Interviewer: The target is a bacterial four helix bundle protein: MIKTFRDLEVYKESYELMIIVHKEVKKLPVYERNDLASQMRRASKSCPSNIAEGWAKRRFEKEFKRHLDAAIGSANEMEVHIETARDLNYWNKNLCEDLLKRYSYLGGKLNNLRNNWKTF

The starting antibody Fv, numbered sequentially along each chain, is: VH: EVQLVQSGAEVKKPGSSVKVSCKASGGSLRDYAVSWVRQAPGQGLEWMGGIIHRFDVANYAQKFQGRVTITADESTSTAYMELSSLRSEDTAVYYCAREKWTLDGWSEEEGSWGQGTLVTVSS VL: NFMLTQPHSVSESPGKTVTISCTRSSGSIGSYDVYWYQQRPGSAPTTVIYRNTYRSSGVPDRFSGSIDSSSNSASLTISGLKTEDEADYYCQSRDSDPYRRVFGGGTKLTVL

In silico complex, binder last:
């Protein structure tokens, strides 16, 4: 039974990832505080925010799908940022591999929800 | 095999309301969308609205917006259609129909129809 | 808003083939699934074709559905007509607006 957006598995995962990202960006060098770290905070928040906003519009098929597309875009953006943190040696490789897997899986689940969503 | 069993025929006065039930006997509404369709005597089929209860989605045809309410009770596998402010033009057979609806992929399962409920609106 | 237009009636002899058209007034017929329903007198409708071309369980292979983008229409084709096929046939489709699921006006098939 899905009563609120909080019951969606894609919301729960995106939210948990957002919290992890906000904690881990503190490990970035001070030079990146207002650059990469800021971009990661913004993109990681955008994903669950779009899921929640789209849920309110779910009876409008195109509107929900539009917000899910935005959430997918934010998940993809996070993959780029995590790869950046990996390749510039800002973050531990195991952390990066874990987060990349989780964001990739989240993107796949969002895409499945987006493609399968229909109304009357 | 799942059967949709509807409540019995009703005779109503203008201005009153009617609530028709549709029970999924031997099955569930959890993974289904339920539509309500009516047919006036000698006329074609007219879609009234539907519900996807699992995701709290109810949509209504514009003609009936404000007069129709479609609900479901998952625990009893029963959907309901309530039509208010009845007029003689609302005399019709009212059908429920369900189509499988899931997030795992589009269902290839065909829908099934209830037997129909005659609602007669007369003074 | 869109409409689905069907011929009011069609007739054909047993053993022959009939095609019932369903023409969409606006938007592409191919953008949203088309369903076909059969209704015998005094009975509830039953689904014959779902999602443009798939036959419902128990529907004979002589029933087929198709889409024609050039005429913006769907068709129900019944070959090897039998007297038991005599019924009213309705098409249905929708668009992206949540208020518009639409039936065609219905076609009475007579098998002579």
């Amino acid at each position: 039974m899905i009563k609120t957006f909080r019951d969606l598995e894609v919301y729960k995962e995106s939210y948990e990832l957002m919290i992890i990202v906000h904690k881990e960006v503190k490990k970035l060098p001070v030079y990146e505080r207002n650059d990469l770290a800021s971009q990661m905070r913004r993109a990681s928040k955008s994903c669950p925010s779009n899921i929640a906003e789209g849920w309110a519009k779910r009876r409008f098929e195109k509107e929900f799908k539009r917000h899910l597309d935005a959430a997918i875009g934010s998940a993809n953006e996070m993959e780029v940022h995590i790869e950046t943190a990996r390749d510039l040696n800002y973050w531990n490789k195991n952390l990066c591999e874990d987060l990349l897997k989780r964001y990739s899986y989240l993107g796949g689940k969002l895409n499945n929800l987006r493609n399968n969503w229909k109304t009357f | 095999e799942v059967q949709l069993v509807q409540s019995g025929a009703e005779v109503k006065k203008p201005g009153s309301s009617v609530k028709v039930s549709c029970k999924a006997s031997g099955g569930s509404l959890r993974d289904y969308a339920v539509s309500w369709v009516r047919q006036a005597p000698g006329q074609g089929l007219e879609w009234m609205g539907g519900i996807i209860h699992r995701f709290d989605v109810a949509n209504y045809a514009q003609k009936f917006q404000g007069r129709v309410t479609i609900t479901a009770d998952e625990s009893t596998s029963t959907a309901y259609m309530e039509l208010s402010s009845l007029r003689s033009e609302d005399t019709a057979v009212y059908y429920c129909a369900r189509e499988k609806w899931t997030l795992d992929g589009w269902s290839e399962e065909e829908g099934s129809w209830g037997q129909g409920t005659l609602v007669t609106v007369s003074s | 808003n869109f409409m689905l237009t069907q011929p009011h009636s069609v007739s054909e002899s047993p053993g022959k083939t009939v095609t019932i058209s369903c023409t969409r007034s606006s938007g592409s017929i191919g953008s949203y699934d088309v369903y076909w329903y059969q209704q015998r007198p005094g009975s509830a409708p039953t689904t014959v074709i779902y999602r443009n071309t798939y036959r419902s369980s128990g529907v004979p292979d002589r029933f087929s559905g198709s889409i024609d983008s050039s005429s913006n229409s769907a068709s129900l084709t019944i070959s090897g007509l039998k007297t038991e096929d005599e019924a009213d046939y309705y098409c249905q489709s929708r668009d992206s607006d949540p208020y518009r699921r639409v039936f065609g006006g219905g076609t009475k098939l007579t098998v002579l």

All structures and binding outcomes here are computed predictions, not measurements.

What happens with heavy-chain F55S and K100Q plus light-chain Y32T and R101L?

Designer: Predicted binding is far weaker. In CDR-H2, F55 rests against target I2, W55 and W117. Serine probably cannot fill that hydrophobic space, but four swaps and no reliable pose leave the cause open.

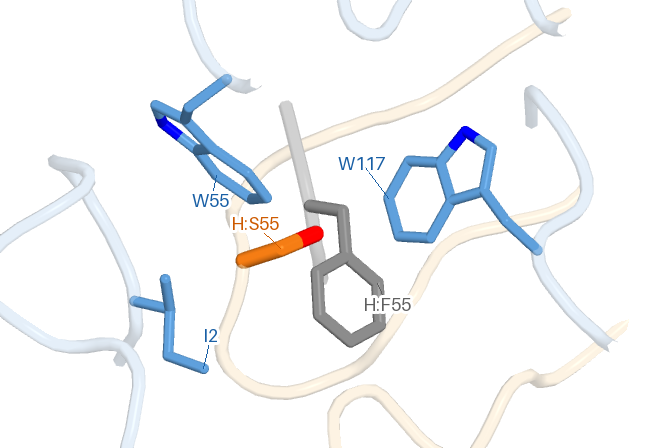
Heavy-chain F55S, with the old side chain gray, the new one orange, and target I2, W55 and W117 blue. These views use one predicted model apiece and draw its polar contacts as dashes; the text goes by what most predictions agree on, which may be fewer bonds.

Interviewer: And heavy-chain E99Y and W101E with light-chain R94L?

Designer: The predicted effect is strongly negative. These CDR3 swaps remove the charges pairing with target K118 and E61, plus a ring lying against W117 and K118. Any of those losses could matter; the new pose is uncertain.

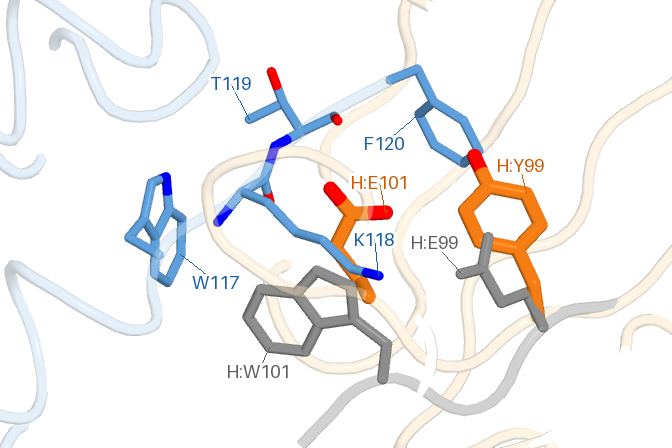
Heavy-chain W101E and E99Y, overlaid on the earlier pose near target W117 and K118.

Interviewer: What about heavy-chain D56N with light-chain S96G?

Designer: That pair is inferior by the score. Asparagine cannot keep aspartate's salt bridge to target R58, and glycine lacks the side chain of a serine that hydrogen-bonds to target K62. No dependable pose shows what replaces them.

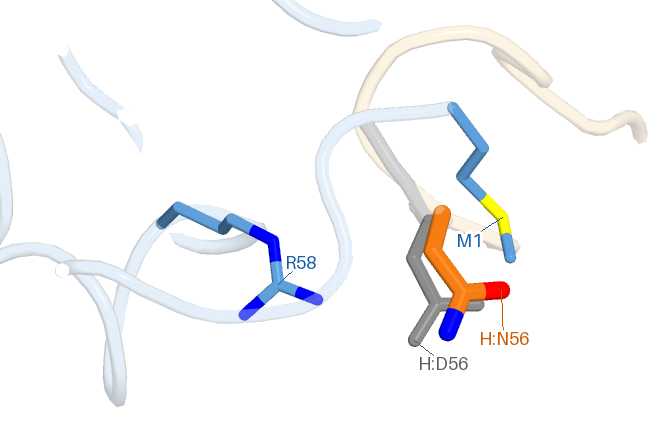
Heavy-chain D56N beside target M1 and R58.

Interviewer: How do heavy-chain F55V and D56Y fare?

Designer: Predicted binding is much weaker. The ring against target I2, W55 and W117 goes, along with the charge facing R58. That may loosen CDR-H2, though the new contacts are unresolved.

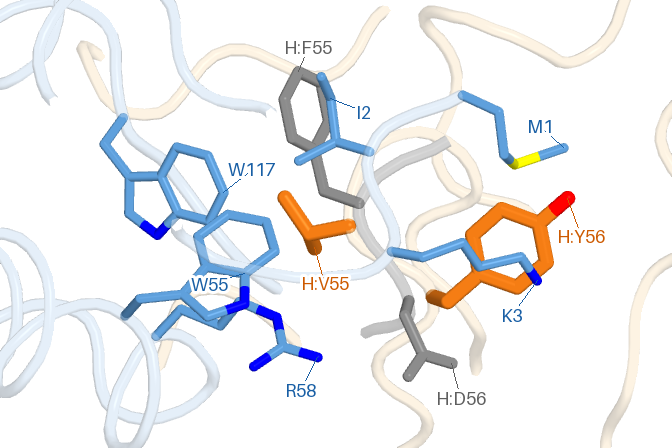
Heavy-chain F55V and D56Y, overlaid on the earlier pose near target I2, W55, R58 and W117.

Interviewer: Take heavy-chain I52R, F55L and E99R with light-chain R94E.

Designer: The variant is far inferior by the score. Its placement is uncertain, but in the old pose, both charge reversals would face like charges, target K118 and E61. Heavy-chain R52 would also put a charge against hydrophobic target F120.

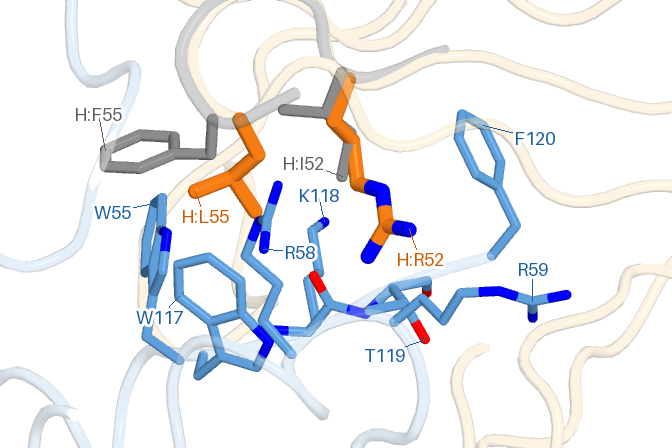
Heavy-chain F55L and I52R, overlaid on the earlier pose near target W55, W117 and F120.

Interviewer: What do heavy-chain A33V, I51V, I52L and F55Y do?

Designer: They have a large negative predicted effect. Heavy-chain A33 and I52 sit against target F120, which heavy-chain I51 grazes. That spot may demand a precise shape, but without a trustworthy pose, no single swap can be blamed.

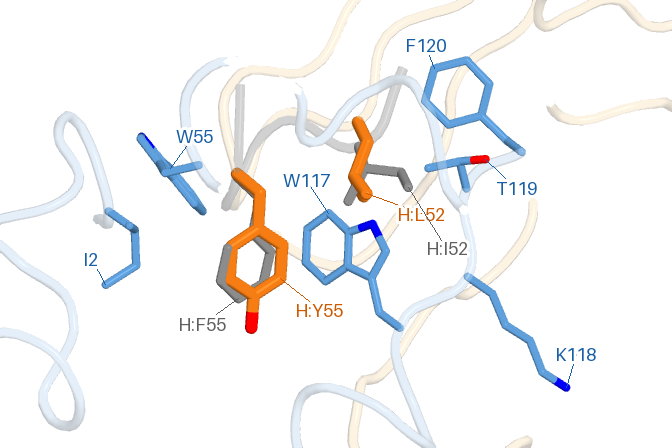
Heavy-chain F55Y and I52L near target I2, W55, W117 and F120.

Interviewer: And heavy-chain L103V with light-chain Y99G?

Designer: Predicted binding is stronger, so this becomes the working design. In CDR-L3, tyrosine only brushes target R59 and F60, whereas glycine makes a backbone hydrogen bond with R59, perhaps because it lets the loop bend. Heavy-chain I52, V57 and N59 also gain contact with target T119.

There are losses too. Heavy-chain V103 holds none of leucine's contacts with target L113, N116 and W117, and light-chain S96 stops packing against target K62.

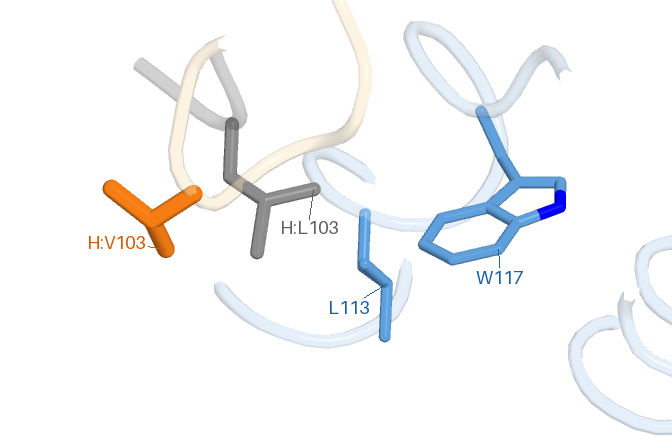
Heavy-chain L103V beside target L113 and W117.

Interviewer: What comes of heavy-chain V57I, W101F and W106P?

Designer: The result is superior by the score and becomes the working design. The larger I57 keeps target R58 and trades T119 for R59 and W117. Heavy-chain F101 loses tryptophan's hydrogen bond to the target K118 backbone but lies against both K118 and W117. Heavy-chain V103 now reaches W117 too, while position 106 still just skims target N116. Better burial of W117 is a plausible explanation.

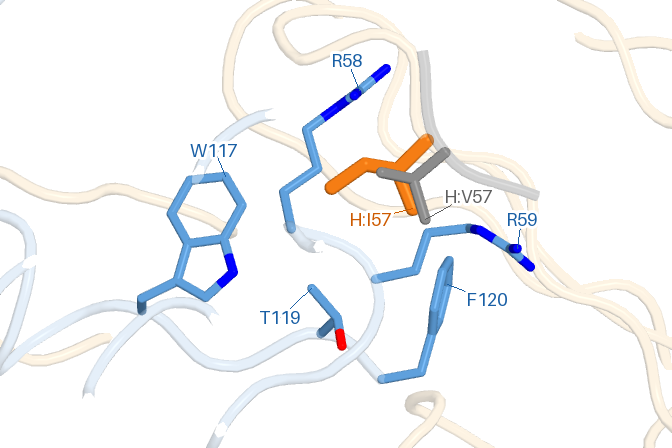
Heavy-chain V57I among target R58, R59, W117 and T119.

Interviewer: How about heavy-chain G50L with light-chain D33Y and R94L?

Designer: Predicted binding becomes far weaker. The light-chain swaps remove salt bridges to target K118 and E61, plus a hydrogen bond to the F120 backbone. Heavy-chain L50 finds no lasting contact, and heavy-chain A33 and W47 lose target F120, possibly because the added bulk displaces it.

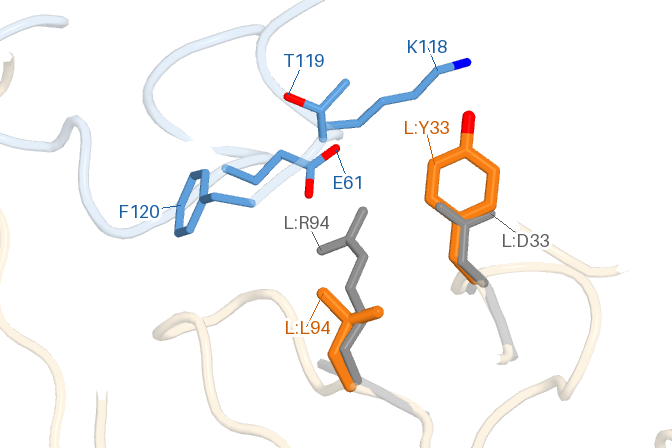
Light-chain R94L and D33Y near target E61, K118 and F120.

Interviewer: Consider heavy-chain R54Y, F55Y and G105K with light-chain R100F.

Designer: The predicted effect is positive, and all four join the working design. Heavy-chain Y54 keeps the backbone hydrogen bond to target I2 and adds packing against M1 and I2, hydrophobic partners that suit a ring. Heavy-chain Y55 preserves phenylalanine's contacts. The other two positions remain peripheral, while heavy-chain D104 gains a salt bridge to target K109 and light-chain S96 loses a backbone bond to target E61. No swap earns the credit alone.

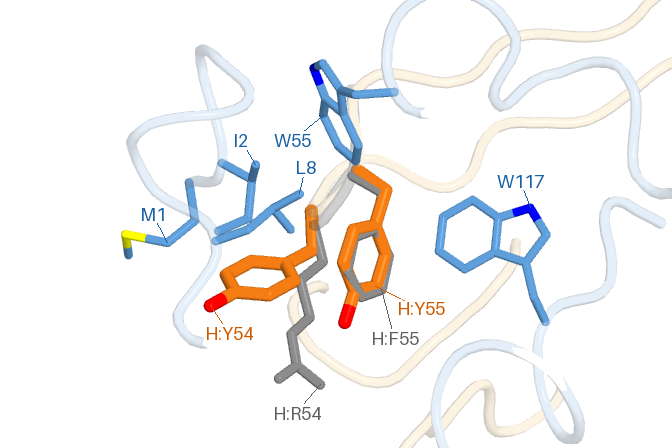
Heavy-chain F55Y and R54Y near target M1, I2, W55 and W117.

Interviewer: What about heavy-chain Y54P and Y55F?

Designer: They are inferior by the score. Proline has no backbone hydrogen to donate, which may explain the lost bond to target I2, and it hardly reaches M1 or I2. Heavy-chain F55 retains target R58 and W117 but loses I2 and W55. New contacts with target K118 through F120 apparently do not compensate.

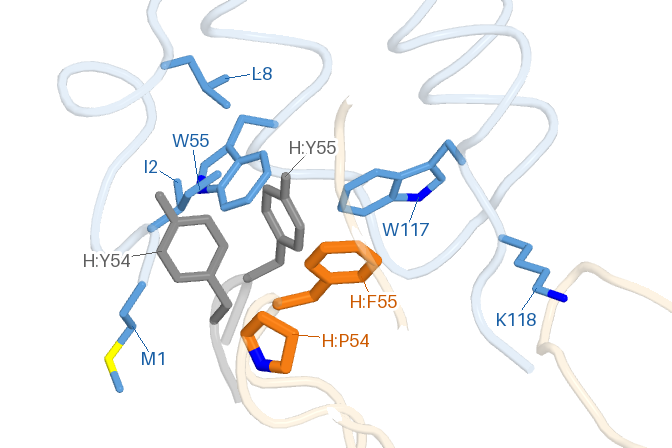
Heavy-chain Y55F and Y54P near target M1, I2, W55 and W117.

Interviewer: And a trial of heavy-chain Y55F, D104S and K105G with light-chain R101M?

Designer: Here predicted binding is much weaker. Heavy-chain F55 keeps tyrosine's contacts, position 105 stays marginal, and light-chain M101 still meets target F120. Heavy-chain S104, however, loses the salt bridge to target K109 and the backbone bond to N112. That makes it the likeliest cause, although heavy-chain I57 also loses target R59.

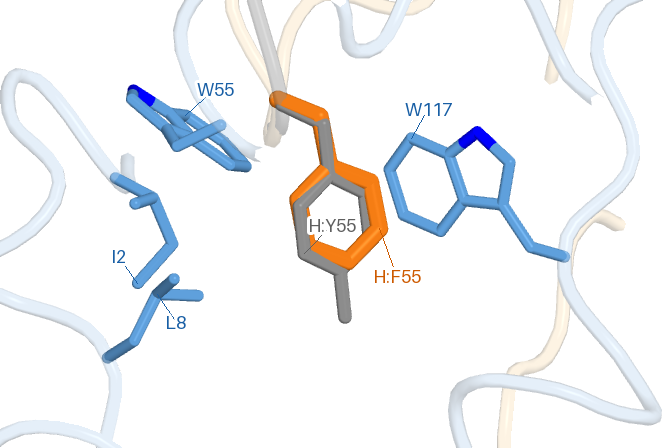
Heavy-chain Y55F beside target I2, L8, W55 and W117.

Interviewer: How do heavy-chain I51L, I52E and P106A fare with light-chain G99I?

Designer: Their predicted effect is strongly negative. Heavy-chain E52 puts a charge where isoleucine covers target T119 and F120, and light-chain I99 may crowd the loop near target R59. Both explanations are tentative, since no clear pose emerges.

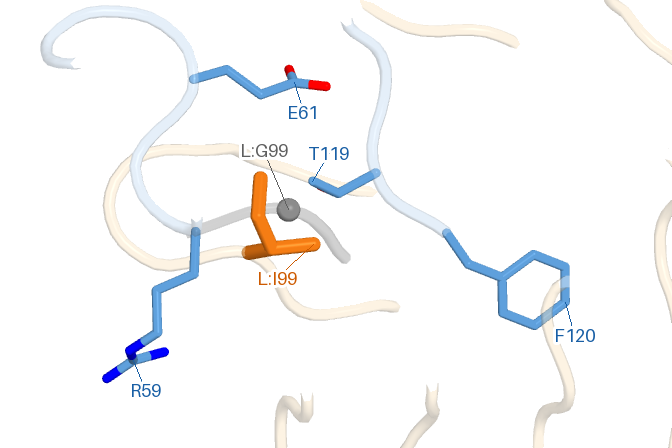
Light-chain G99I near target R59, E61, T119 and F120.

Interviewer: What happens with heavy-chain Y54F, D56S and V103A?

Designer: This combination is far inferior by the score. Serine gives up the charge paired with target R58, alanine offers less surface to L113 and W117, and phenylalanine drops a hydroxyl from the ring beside M1 and I2. The pose is too uncertain to separate these effects.

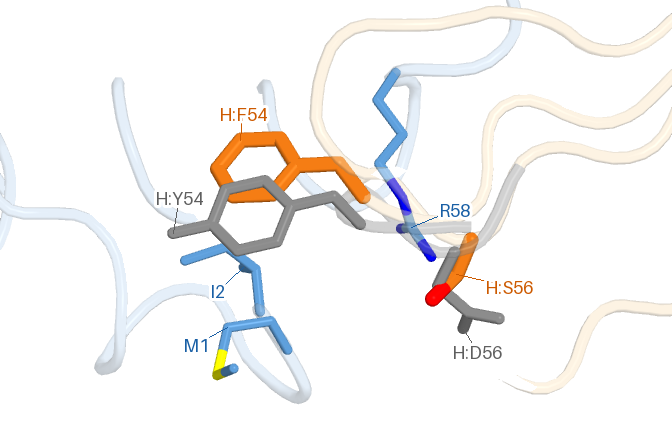
Heavy-chain Y54F and D56S, overlaid on the earlier pose near target M1, I2 and R58.

Interviewer: Which design is best overall?

Designer: The working design from the tenth trial, whose predicted binding is far stronger than the starting design's: VH: EVQLVQSGAEVKKPGSSVKVSCKASGGSLRDYAVSWVRQAPGQGLEWMGGIIHYYDIANYAQKFQGRVTITADESTSTAYMELSSLRSEDTAVYYCAREKFTVDKPSEEEGSWGQGTLVTVSS VL: NFMLTQPHSVSESPGKTVTISCTRSSGSIGSYDVYWYQQRPGSAPTTVIYRNTYRSSGVPDRFSGSIDSSSNSASLTISGLKTEDEADYYCQSRDSDPGFRVFGGGTKLTVL

It carries heavy-chain R54Y, F55Y, V57I, W101F, L103V, G105K and W106P, with light-chain Y99G and R100F.

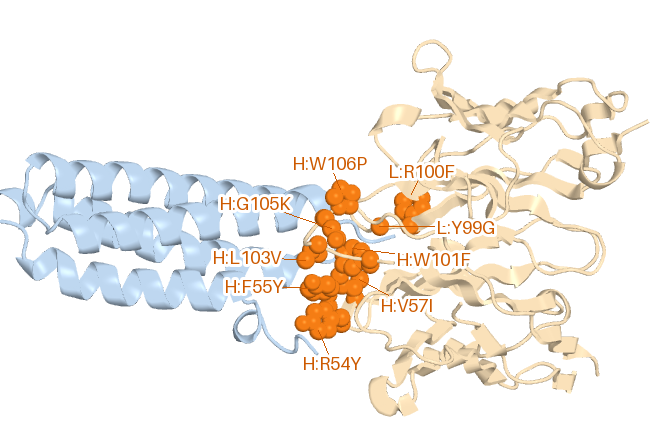
The final complex, with the target pale blue, the binder pale orange and the changed side chains as orange spheres.

Interviewer: So what does this target want from a binder?

Designer: The predictions favor hydrophobic cover in three places. Aromatic rings at heavy-chain 54 and 55 meet target M1, I2 and W55. Heavy-chain Y55, I57, F101 and V103 surround target W117. Heavy-chain A33, W47 and I52 cradle target F120.

They also favor complementary charges: heavy-chain D56 and D104 for target R58 and K109, and light-chain D33 and R94 for target K118 and E61.

Because the swaps come in groups, individual preferences remain inferences. The predictions argue against neutralizing or reversing those charges, adding bulk at heavy-chain 50 or light-chain 99, and placing a charge at heavy-chain 52, proline at 54 or a nonaromatic side chain at 55.